Changing a minibinder for an Aha1-like domain

The binder covers a largely beta-strand surface on the Activator of Hsp90 ATPase homologue 1/2-like C-terminal domain-containing protein from Bacteroidota. All structures and binding outcomes here come from computer prediction, not experiment.

Target sequence: MKAQVVIQIVYPQPVEQVWKAITDKEAMKIWYFDIPDFQAETGRSFDFYEPGGKNEYHHFALVQQVIPYKKLKHSWANPSHSKGISVLTWELEQLDAGTQVTLTHEGLENLADGGDAFLPENYEKGWNEILHKSLKSYLNNI

Starting binder, 65 residues: SSTEREAVDEAFRIVVFMIYRLEKRGDPRDEDVKRALRALFKILLVLDEEIEEEEERERERERRQ

Predicted starting complex, target first:
Amino acid sequence: MKAQVVIQIVYPQPVEQVWKAITDKEAMKIWYFDIPDFQAETGRSFDFYEPGGKNEYHHFALVQQVIPYKKLKHSWANPSHSKGISVLTWELEQLDAGTQVTLTHEGLENLADGGDAFLPENYEKGWNEILHKSLKSYLNNI
Amino acid sequence: SSTEREAVDEAFRIVVFMIYRLEKRGDPRDEDVKRALRALFKILLVLDEEIEEEEERERERERRQ
């Protein structure tokens, strides 16, 4: 069964500020994850560990598409727990009221062999907290 | 098509995990192989885009019915 999470939110900040927040590794360290090797360039890989003190979940990604100020698409794999891959897409649209961000995490059924931590409902909870709290707070304080 | 989508998706998975294993190993002698895998990855992205465009045309036709 296909599984995906789609979350959409509008931030009052302009698209340039939101884009920098989701592609600058120093910004990401504050609101997202510590990804010291991140570069928004097609073909580049990056990895990081889930915060929480365990370092149990290792994430690995390859950048698939970059359209500055509009789109960042990359794979999402957890090689220590699953043999599958999923795809995470960030899409930005400049509106009169600010920037609409649409986050789509698709192919979540491919991670099911990793166990309950990778259930779509857990990703949905995590992404909602990240977008409605962590990123929102970061953008409001810059 | 569904068969093309499946083939491209499997190729993406293989390339991603091959790059992962080589980067985890950290052997500078693997740089040529990693470069080749990234080139193949970019070819797969072109194929994926073509398949996605066909899928979007198909969805558009269905919306018009």
């Amino acid at each position: 069964m296909k599984a995906q999470v789609v979350i959409q939110i509008v931030y009052p900040q302009p698209v340039e500020q939101v884009w920098k927040a989701i592609t600058d590794k120093e910004a990401m360290k504050i609101w997202y994850f510590d990804i010291p090797d991140f570069q928004a360039e097609t073909g580049r890989s990056f990895d990081f560990y889930e915060p929480g003190g365990k370092n149990e979940y290792h994430h690995f990604a390859l950048v698939q598409q970059v359209i500055p100020y509009k789109k960042l698409k990359h794979s999402w794999a957890n090689p220590s727990h699953s043999k599958g891959i999923s795809v995470l897409t960030w899409e930005l649209e400049q509106l009169d009221a600010g920037t609409q961000v649409t986050l789509t995490h698709e192919g979540l059924e491919n991670l099911a062999d990793g166990g309950d931590a990778f259930l779509p409902e857990n990703y949905e909870k995590g992404w909602n907290e990240i977008l409605h709290k962590s990123l929102k707070s970061y953008l409001n304080n810059i | 098509s569904s068969t093309e989508r499946e083939a491209v998706d499997e190729a993406f998975r293989i390339v991603v995990f091959m790059i992962y294993r080589l980067e985890k190993r950290g052997d500078p002698r693997d740089e040529d192989v990693k470069r080749a895998l990234r080139a193949l990855f970019k070819i797969l992205l072109v194929l994926d885009e073509e398949i996605e465009e066909e899928e979007e045309r198909e969805r558009e036709r269905e919306r018009r019915q």

The target's strands present hydrophobic Phe60 and Leu62 among polar residues such as Ser45, His58, Gln64 and Lys73, while a loop contributes Pro79, Lys83, Gly84 and Ile85. The binder lays two helices across this surface. Every change below is in the binder, and its contact partners are target residues. Each mutant is built from, and compared with, the working design, the best so far.

1. Q: In the first helix, Phe17 rests against Ala77, Pro79, Lys83, Gly84 and Ile85, and Tyr20 against His58, Phe60 and Pro79. Is the F17H, Y20F mutant predicted to outperform the starting design? A: No, it underperforms badly, and no reliable bound structure emerges. Polar histidine may suit the loop less well than phenylalanine, though the two changes cannot be separated here.

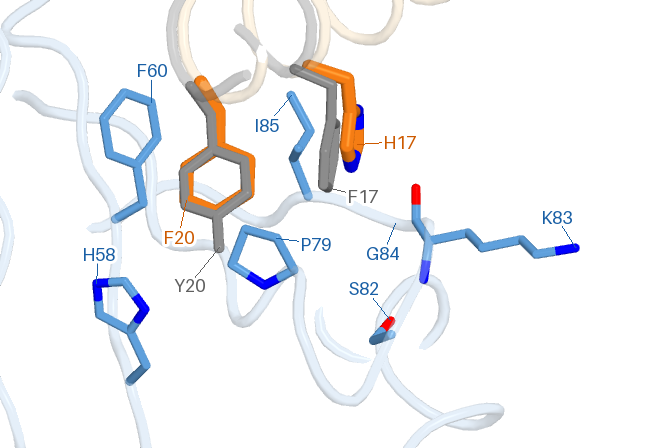
F17H and Y20F by the target's Phe60, Pro79 and Ile85, with old side chains gray, new ones orange and target residues blue. The close-ups each come from a single predicted structure, whose polar contacts are dashed; the text counts only contacts that most of the models share.

2. Q: Tyr20 lies against His58, Phe60 and Pro79, and Leu45, in the second helix, against Gln64. Is predicted binding lower or higher after Y20F and L45A? A: Higher. Both new residues keep those partners. The binder's Phe12 now reaches Gln64, Asp48 forms a salt bridge with Lys73, and Glu52 adds one with Lys71. The tyrosine hydroxyl seems dispensable, and the smaller alanine may let the helices settle closer. Both changes enter the working design.

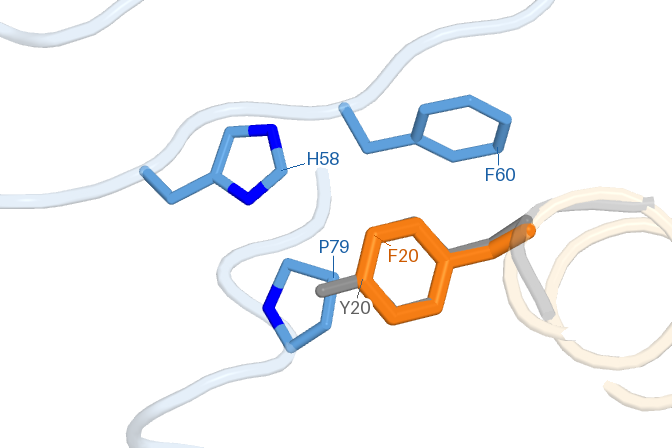
Y20F beside the target's His58, Phe60 and Pro79.

3. Q: Phe17 touches Ala77, Pro79, Lys83 and Gly84, while Asp27, in the binder's loop, has no lasting partner. Are F17H and D27A expected to improve, impair or maintain binding? A: They likely impair it severely. His17 hydrogen-bonds to the Lys83 backbone and touches Ile85, but leaves Ala77 and Pro79. Ala27 stays off the target, and the binder's Arg5 approaches the like-charged Lys73. The hydrogen bond may not repay the lost nonpolar contact.

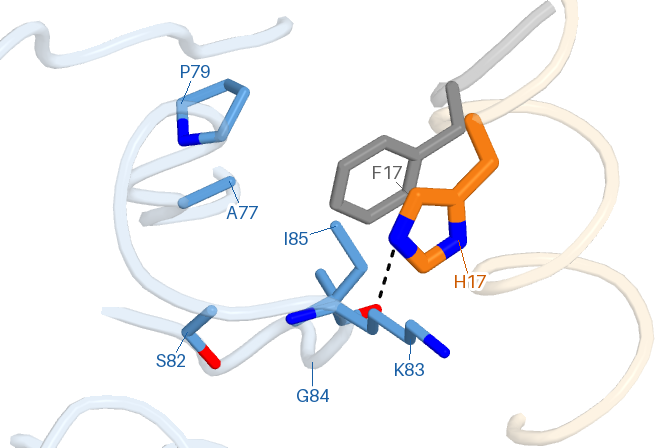
F17H near the target's Ala77, Pro79 and Lys83.

4. Q: Phe17 meets the target's loop, and Phe41, in the second helix, covers Gly43, Leu62, Val63 and Gln64. How do F17H and F41W alter predicted binding? A: They erode it sharply, leaving no dependable placement. Altering an aromatic contact on each helix may be more than this design can absorb.

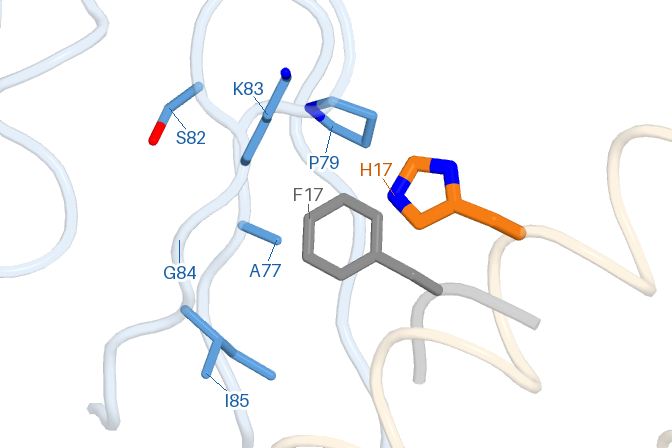
F17H, overlaid on the working design's pose, near the target's Pro79, Lys83 and Ile85.

5. Q: Arg38, in the second helix, hydrogen-bonds to the Gly43 backbone, and Phe17 lies along Ala77, Pro79, Lys83 and Gly84. Does the F17H, R38K mutant beat the working design in the prediction? A: No, it falls far behind. Lys38 only grazes Gly43, Ser45 and Leu62. His17 bonds to the Lys83 backbone and touches Gly84 and Ile85, but again leaves Ala77 and Pro79, a plausible cost.

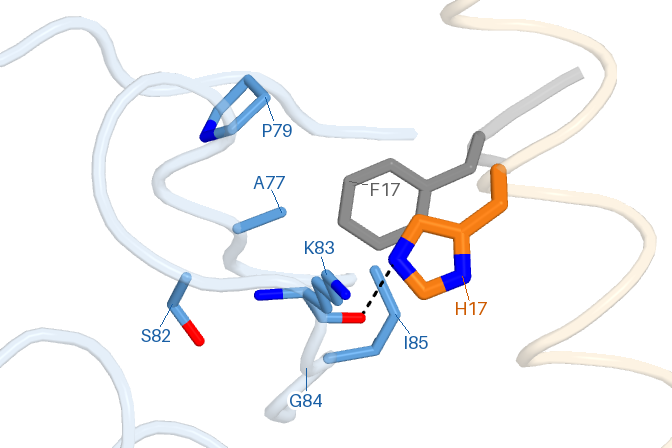
F17H with the target's Ala77, Pro79, Lys83 and Gly84.

6. Q: Arg13, in the first helix, leans on Ile85, and Phe41 on Gly43 and Leu62 through Gln64. Is modelled binding lower or higher after R13Q and F41Y? A: Much lower, with no trustworthy complex. Glutamine shortens the reach toward the loop and tyrosine brings a hydroxyl to a partly nonpolar patch, so either could be responsible.

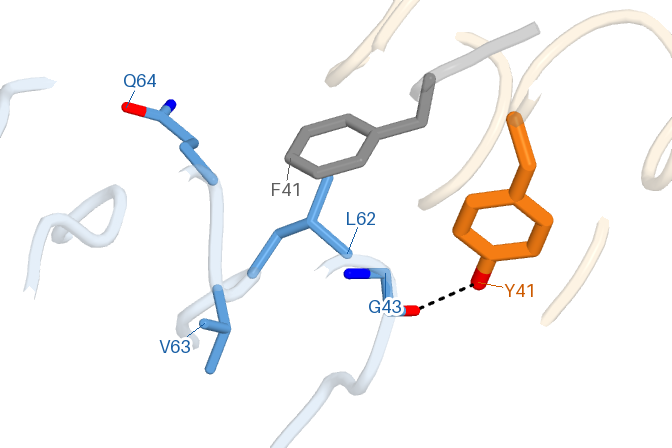
F41Y beside the target's Gly43, Leu62, Val63 and Gln64.

7. Q: Phe20 contacts His58, Phe60 and Pro79. Glu23, a helical turn along, hydrogen-bonds to Ser45 and touches Phe60. Should F20W and E23W improve, impair or maintain computed binding? A: They likely impair it. Trp20 keeps Phe60 and Pro79 but loses His58. Trp23 spreads over Asp47, His58 and Phe60, and the binder's Ile19 gains Phe60. The extra surface apparently cannot offset the lost Ser45 bond or a poorer fit at position 20.

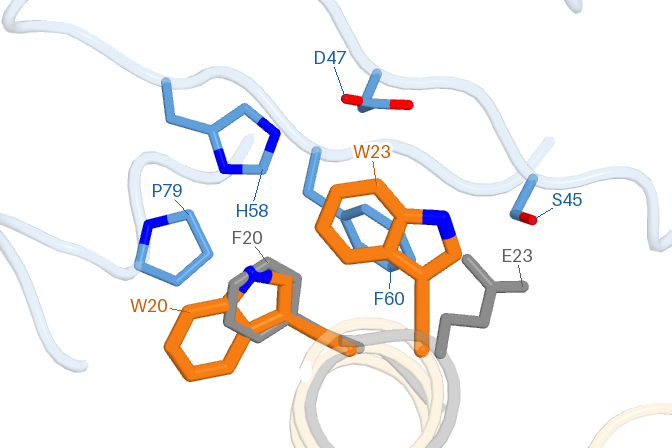
F20W and E23W by the target's Ser45, Asp47, His58 and Phe60.

8. Q: Phe20 sits among His58, Phe60 and Pro79, and Glu49, in the second helix, touches Gln65. What do F20L and E49S do to predicted binding? A: They weaken it greatly. Ser49 hydrogen-bonds to Gln65, but Leu20 misses His58, and the binder's Phe17 comes away from Ala77, Pro79 and Lys83. Its Val16 gains Ser75 and Arg5 nears Lys73, suggesting that the first helix shifts.

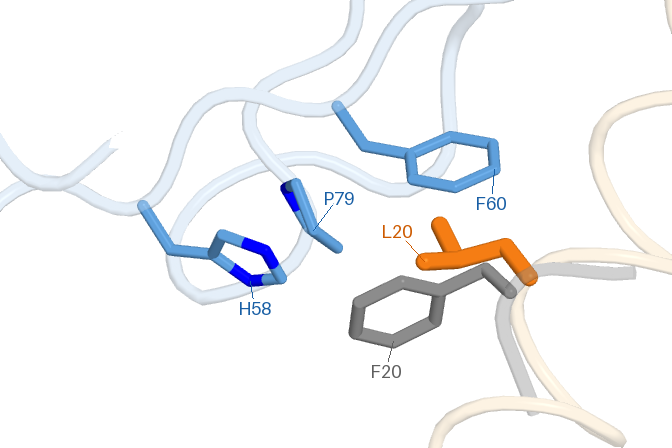
F20L among the target's His58, Phe60 and Pro79.

9. Q: Glu23 hydrogen-bonds to Ser45 and touches Phe60, while Arg38 bonds to the Gly43 backbone. Is the E23H, R38L mutant expected to outperform the working design? A: No, it does far worse. His23 stays on Phe60 but bonds to Asp47 instead, and Leu38 can only rest against Gly43. Phe17 also loses Ala77, Pro79 and Lys83, so the original polar contacts may help position the binder.

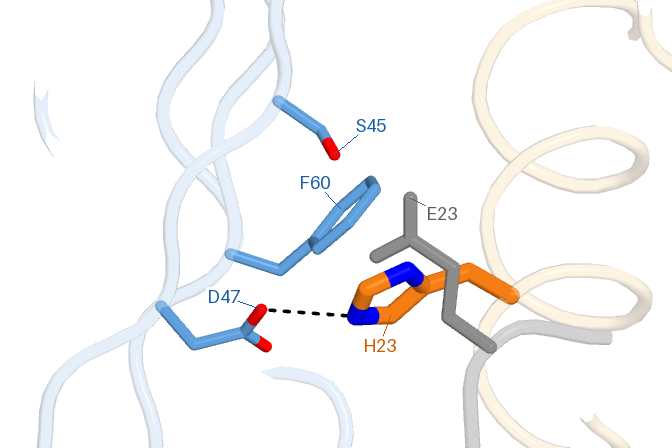
E23H near the target's Ser45, Asp47 and Phe60.

10. Q: Phe20 spans His58, Phe60 and Pro79, and Glu49 meets Gln65. Is computed binding lower or higher after F20A and E49S? A: Lower. Ala20 reaches only Phe60, and Ser49 just brushes Gln65. The drop is smaller than with leucine and the same E49S, so side-chain size alone cannot explain it. Alanine may disturb Phe17 less.

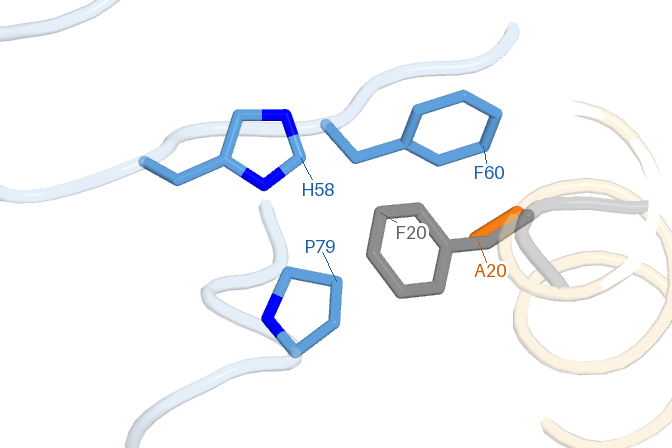
F20A facing the target's His58, Phe60 and Pro79.

11. Q: Arg13 touches Ile85, and Phe17 touches Ala77, Pro79, Lys83 and Gly84. Are R13I and F17V predicted to improve, impair or maintain binding? A: They likely impair it heavily. Both new residues reach only Ile85. The binder's Ile19, Lys42 and Ala45 also lose Leu62, Thr42 and Gln64, respectively. Short, branched side chains probably cannot span the loop, hydrophobic though they are.

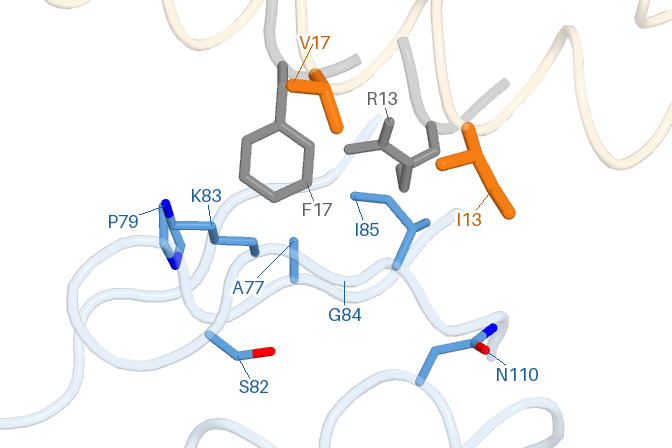
R13I and F17V by the target's Pro79, Lys83 and Ile85.

12. Q: Val16, in the first helix, nestles among Phe60, Leu62 and Ile85, and Asp48 pairs with Lys73. How do V16T and D48W affect modelled binding? A: They erode it drastically, and the binder finds no convincing position. Threonine brings a hydroxyl to a hydrophobic site and tryptophan cannot form a salt bridge, so both are suspect.

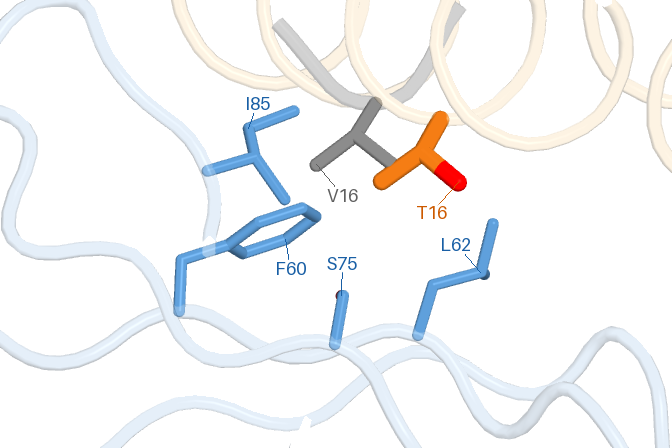
V16T among the target's Phe60, Leu62, Ser75 and Ile85.

13. Q: Phe20 rests on His58, Phe60 and Pro79, and Glu49 on Gln65. Does the F20M, E49D mutant outperform the working design in the model? A: No, it trails by a wide margin. Asp49 hydrogen-bonds to Gln65, but Met20 misses His58 and Phe17 loses Ala77, Pro79 and Lys83. The binder's Val16 gains Ser75, and Glu23 nears the like-charged Asp47. As with leucine, the first helix seems to slip without the phenyl ring.

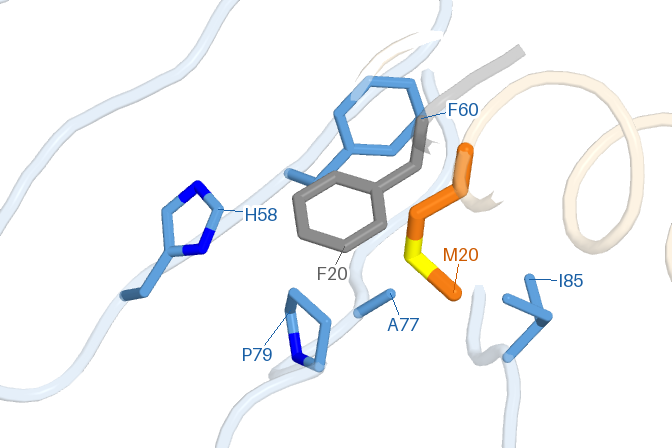
F20M near the target's His58, Phe60 and Pro79.

14. Q: Phe12, in the first helix, touches Gln64, and Arg38 bonds to the Gly43 backbone. Is predicted binding lower or higher after F12M and R38K? A: Higher. Met12 keeps Gln64 and Lys38 hydrogen-bonds to Ser45, although Phe41 loses Gly43 and Val63. Flexible methionine or the new bond may help, but neither is isolated. Both changes join the working design. Since R38K is compatible with a gain, F17H looks the likelier problem in mutant 5.

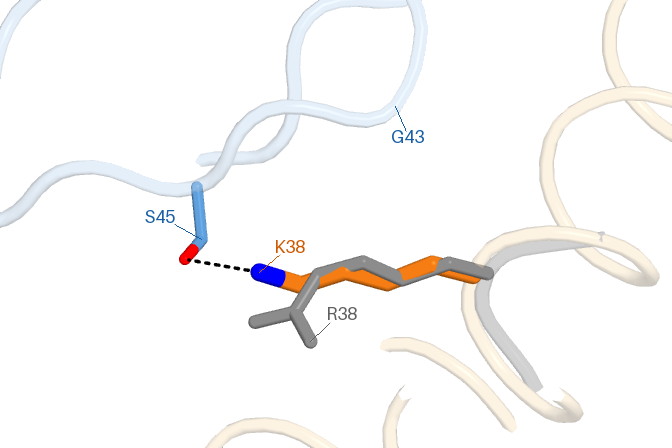
R38K beside the target's Gly43 and Ser45.

15. Q: Phe17 contacts Ala77, Pro79, Lys83 and Gly84, and nearby Ile19 contacts Leu62. Are F17H and I19V expected to improve, impair or maintain binding? A: They likely impair it. Val19 touches both Phe60 and Leu62. His17 bonds to the Lys83 backbone and touches Ile85, but its absence from Ala77 and Pro79 is again a probable cost.

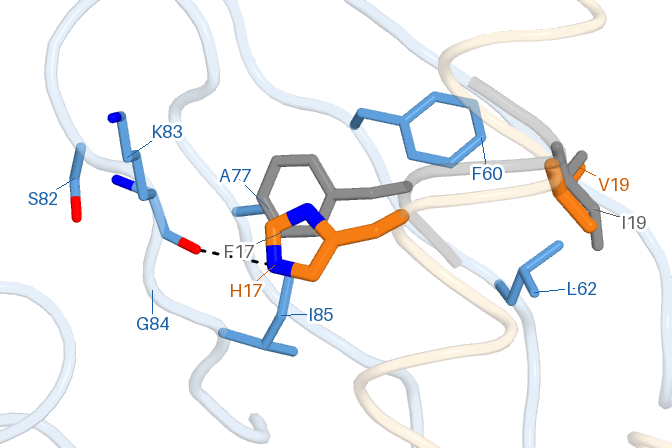
F17H and I19V by the target's Phe60, Leu62, Lys83 and Ile85.

16. Q: Pro28 and Val33, early in the second helix, make no persistent contact with the target. How do P28R and V33T alter predicted binding? A: They damage it severely, and no credible complex forms. Contacts do not explain this. Proline often favors the start of a helix and valine may support the core, so the binder's own fold could suffer.

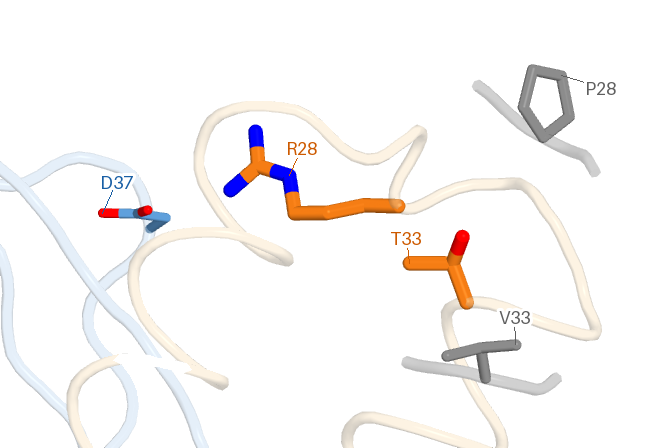
P28R and V33T, overlaid on the working design's pose, with the target's Asp37.

17. Q: Arg13 touches Ile85 and here hydrogen-bonds to the Lys83 backbone, while Phe41 rests on Leu62 and Gln64. Is the R13E, F41K mutant predicted to outperform the working design? A: No, it is far weaker, with no reliable docking. Glutamate cannot donate arginine's hydrogen bond, and lysine brings a charge to nonpolar Leu62. Either could hurt.

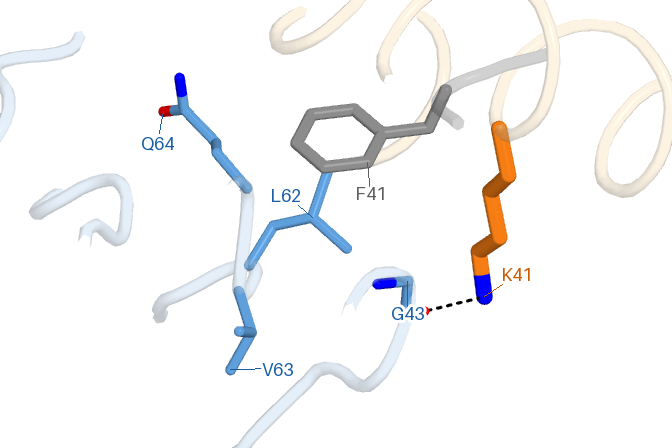
F41K near the target's Leu62, Val63 and Gln64.

18. Q: Phe17 lies along Ala77, Pro79, Lys83 and Gly84, and Phe41 on Leu62 and Gln64. With Met12 and Lys38 in place, is modelled binding lower or higher after F17H and F41W? A: Neither; it is essentially the same, and the working design stays. His17 now keeps Pro79 and bonds to the Lys83 and Gly84 backbones. Trp41 adds Ser75 and a bond to the Val63 backbone. The binder's Arg13, Ile19 and Asp48 gain Gly84, Phe60 and Gln64, respectively. These contacts may offset the loss of Phe17. The same pair fares far worse in mutant 4, so its effect seems to depend on the surrounding residues.

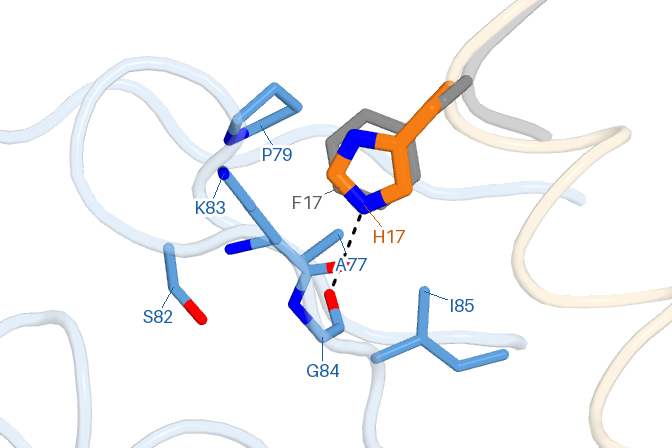
F17H beside the target's Pro79, Lys83 and Gly84.

The best design overall is mutant 14, carrying F12M, Y20F, R38K and L45A. It is predicted to bind far better than the starting design, with a confidently modelled interface.

Final binder: SSTEREAVDEAMRIVVFMIFRLEKRGDPRDEDVKRALKALFKILAVLDEEIEEEEERERERERRQ

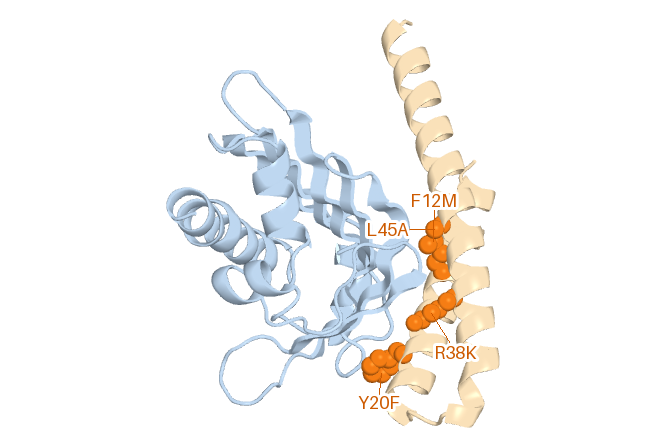
The final complex, with the target pale blue, the binder pale orange and side chains that differ from the start as orange spheres.

What does this target want from a binder? Because changes come in pairs, single-position lessons are inferences. The predictions favor a hydrophobic first helix, with Val16 and Ile19 over the target's Phe60, Leu62 and Ile85, Phe17 against Ala77 and the Pro79 loop, and Phe20 spanning His58, Phe60 and Pro79. On the second helix, they favor an aromatic residue at 41 over Leu62 and Gln64, with small Ala45 and the first helix's Met12 also meeting Gln64. Around this center, they favor polar partners: Arg13 for the Lys83 backbone, Glu23 and Lys38 for Ser45, and acidic Asp48 and Glu52 for Lys73 and Lys71.

The predictions disfavor aliphatic residues or tryptophan at 20, valine at 17, and mutants that make 16 polar, put a charge at 41, or replace Arg13, Glu23 or Asp48. Histidine at 17 breaks even only alongside Trp41, Met12 and Lys38. They also favor keeping Pro28 and Val33, although neither holds on to the target.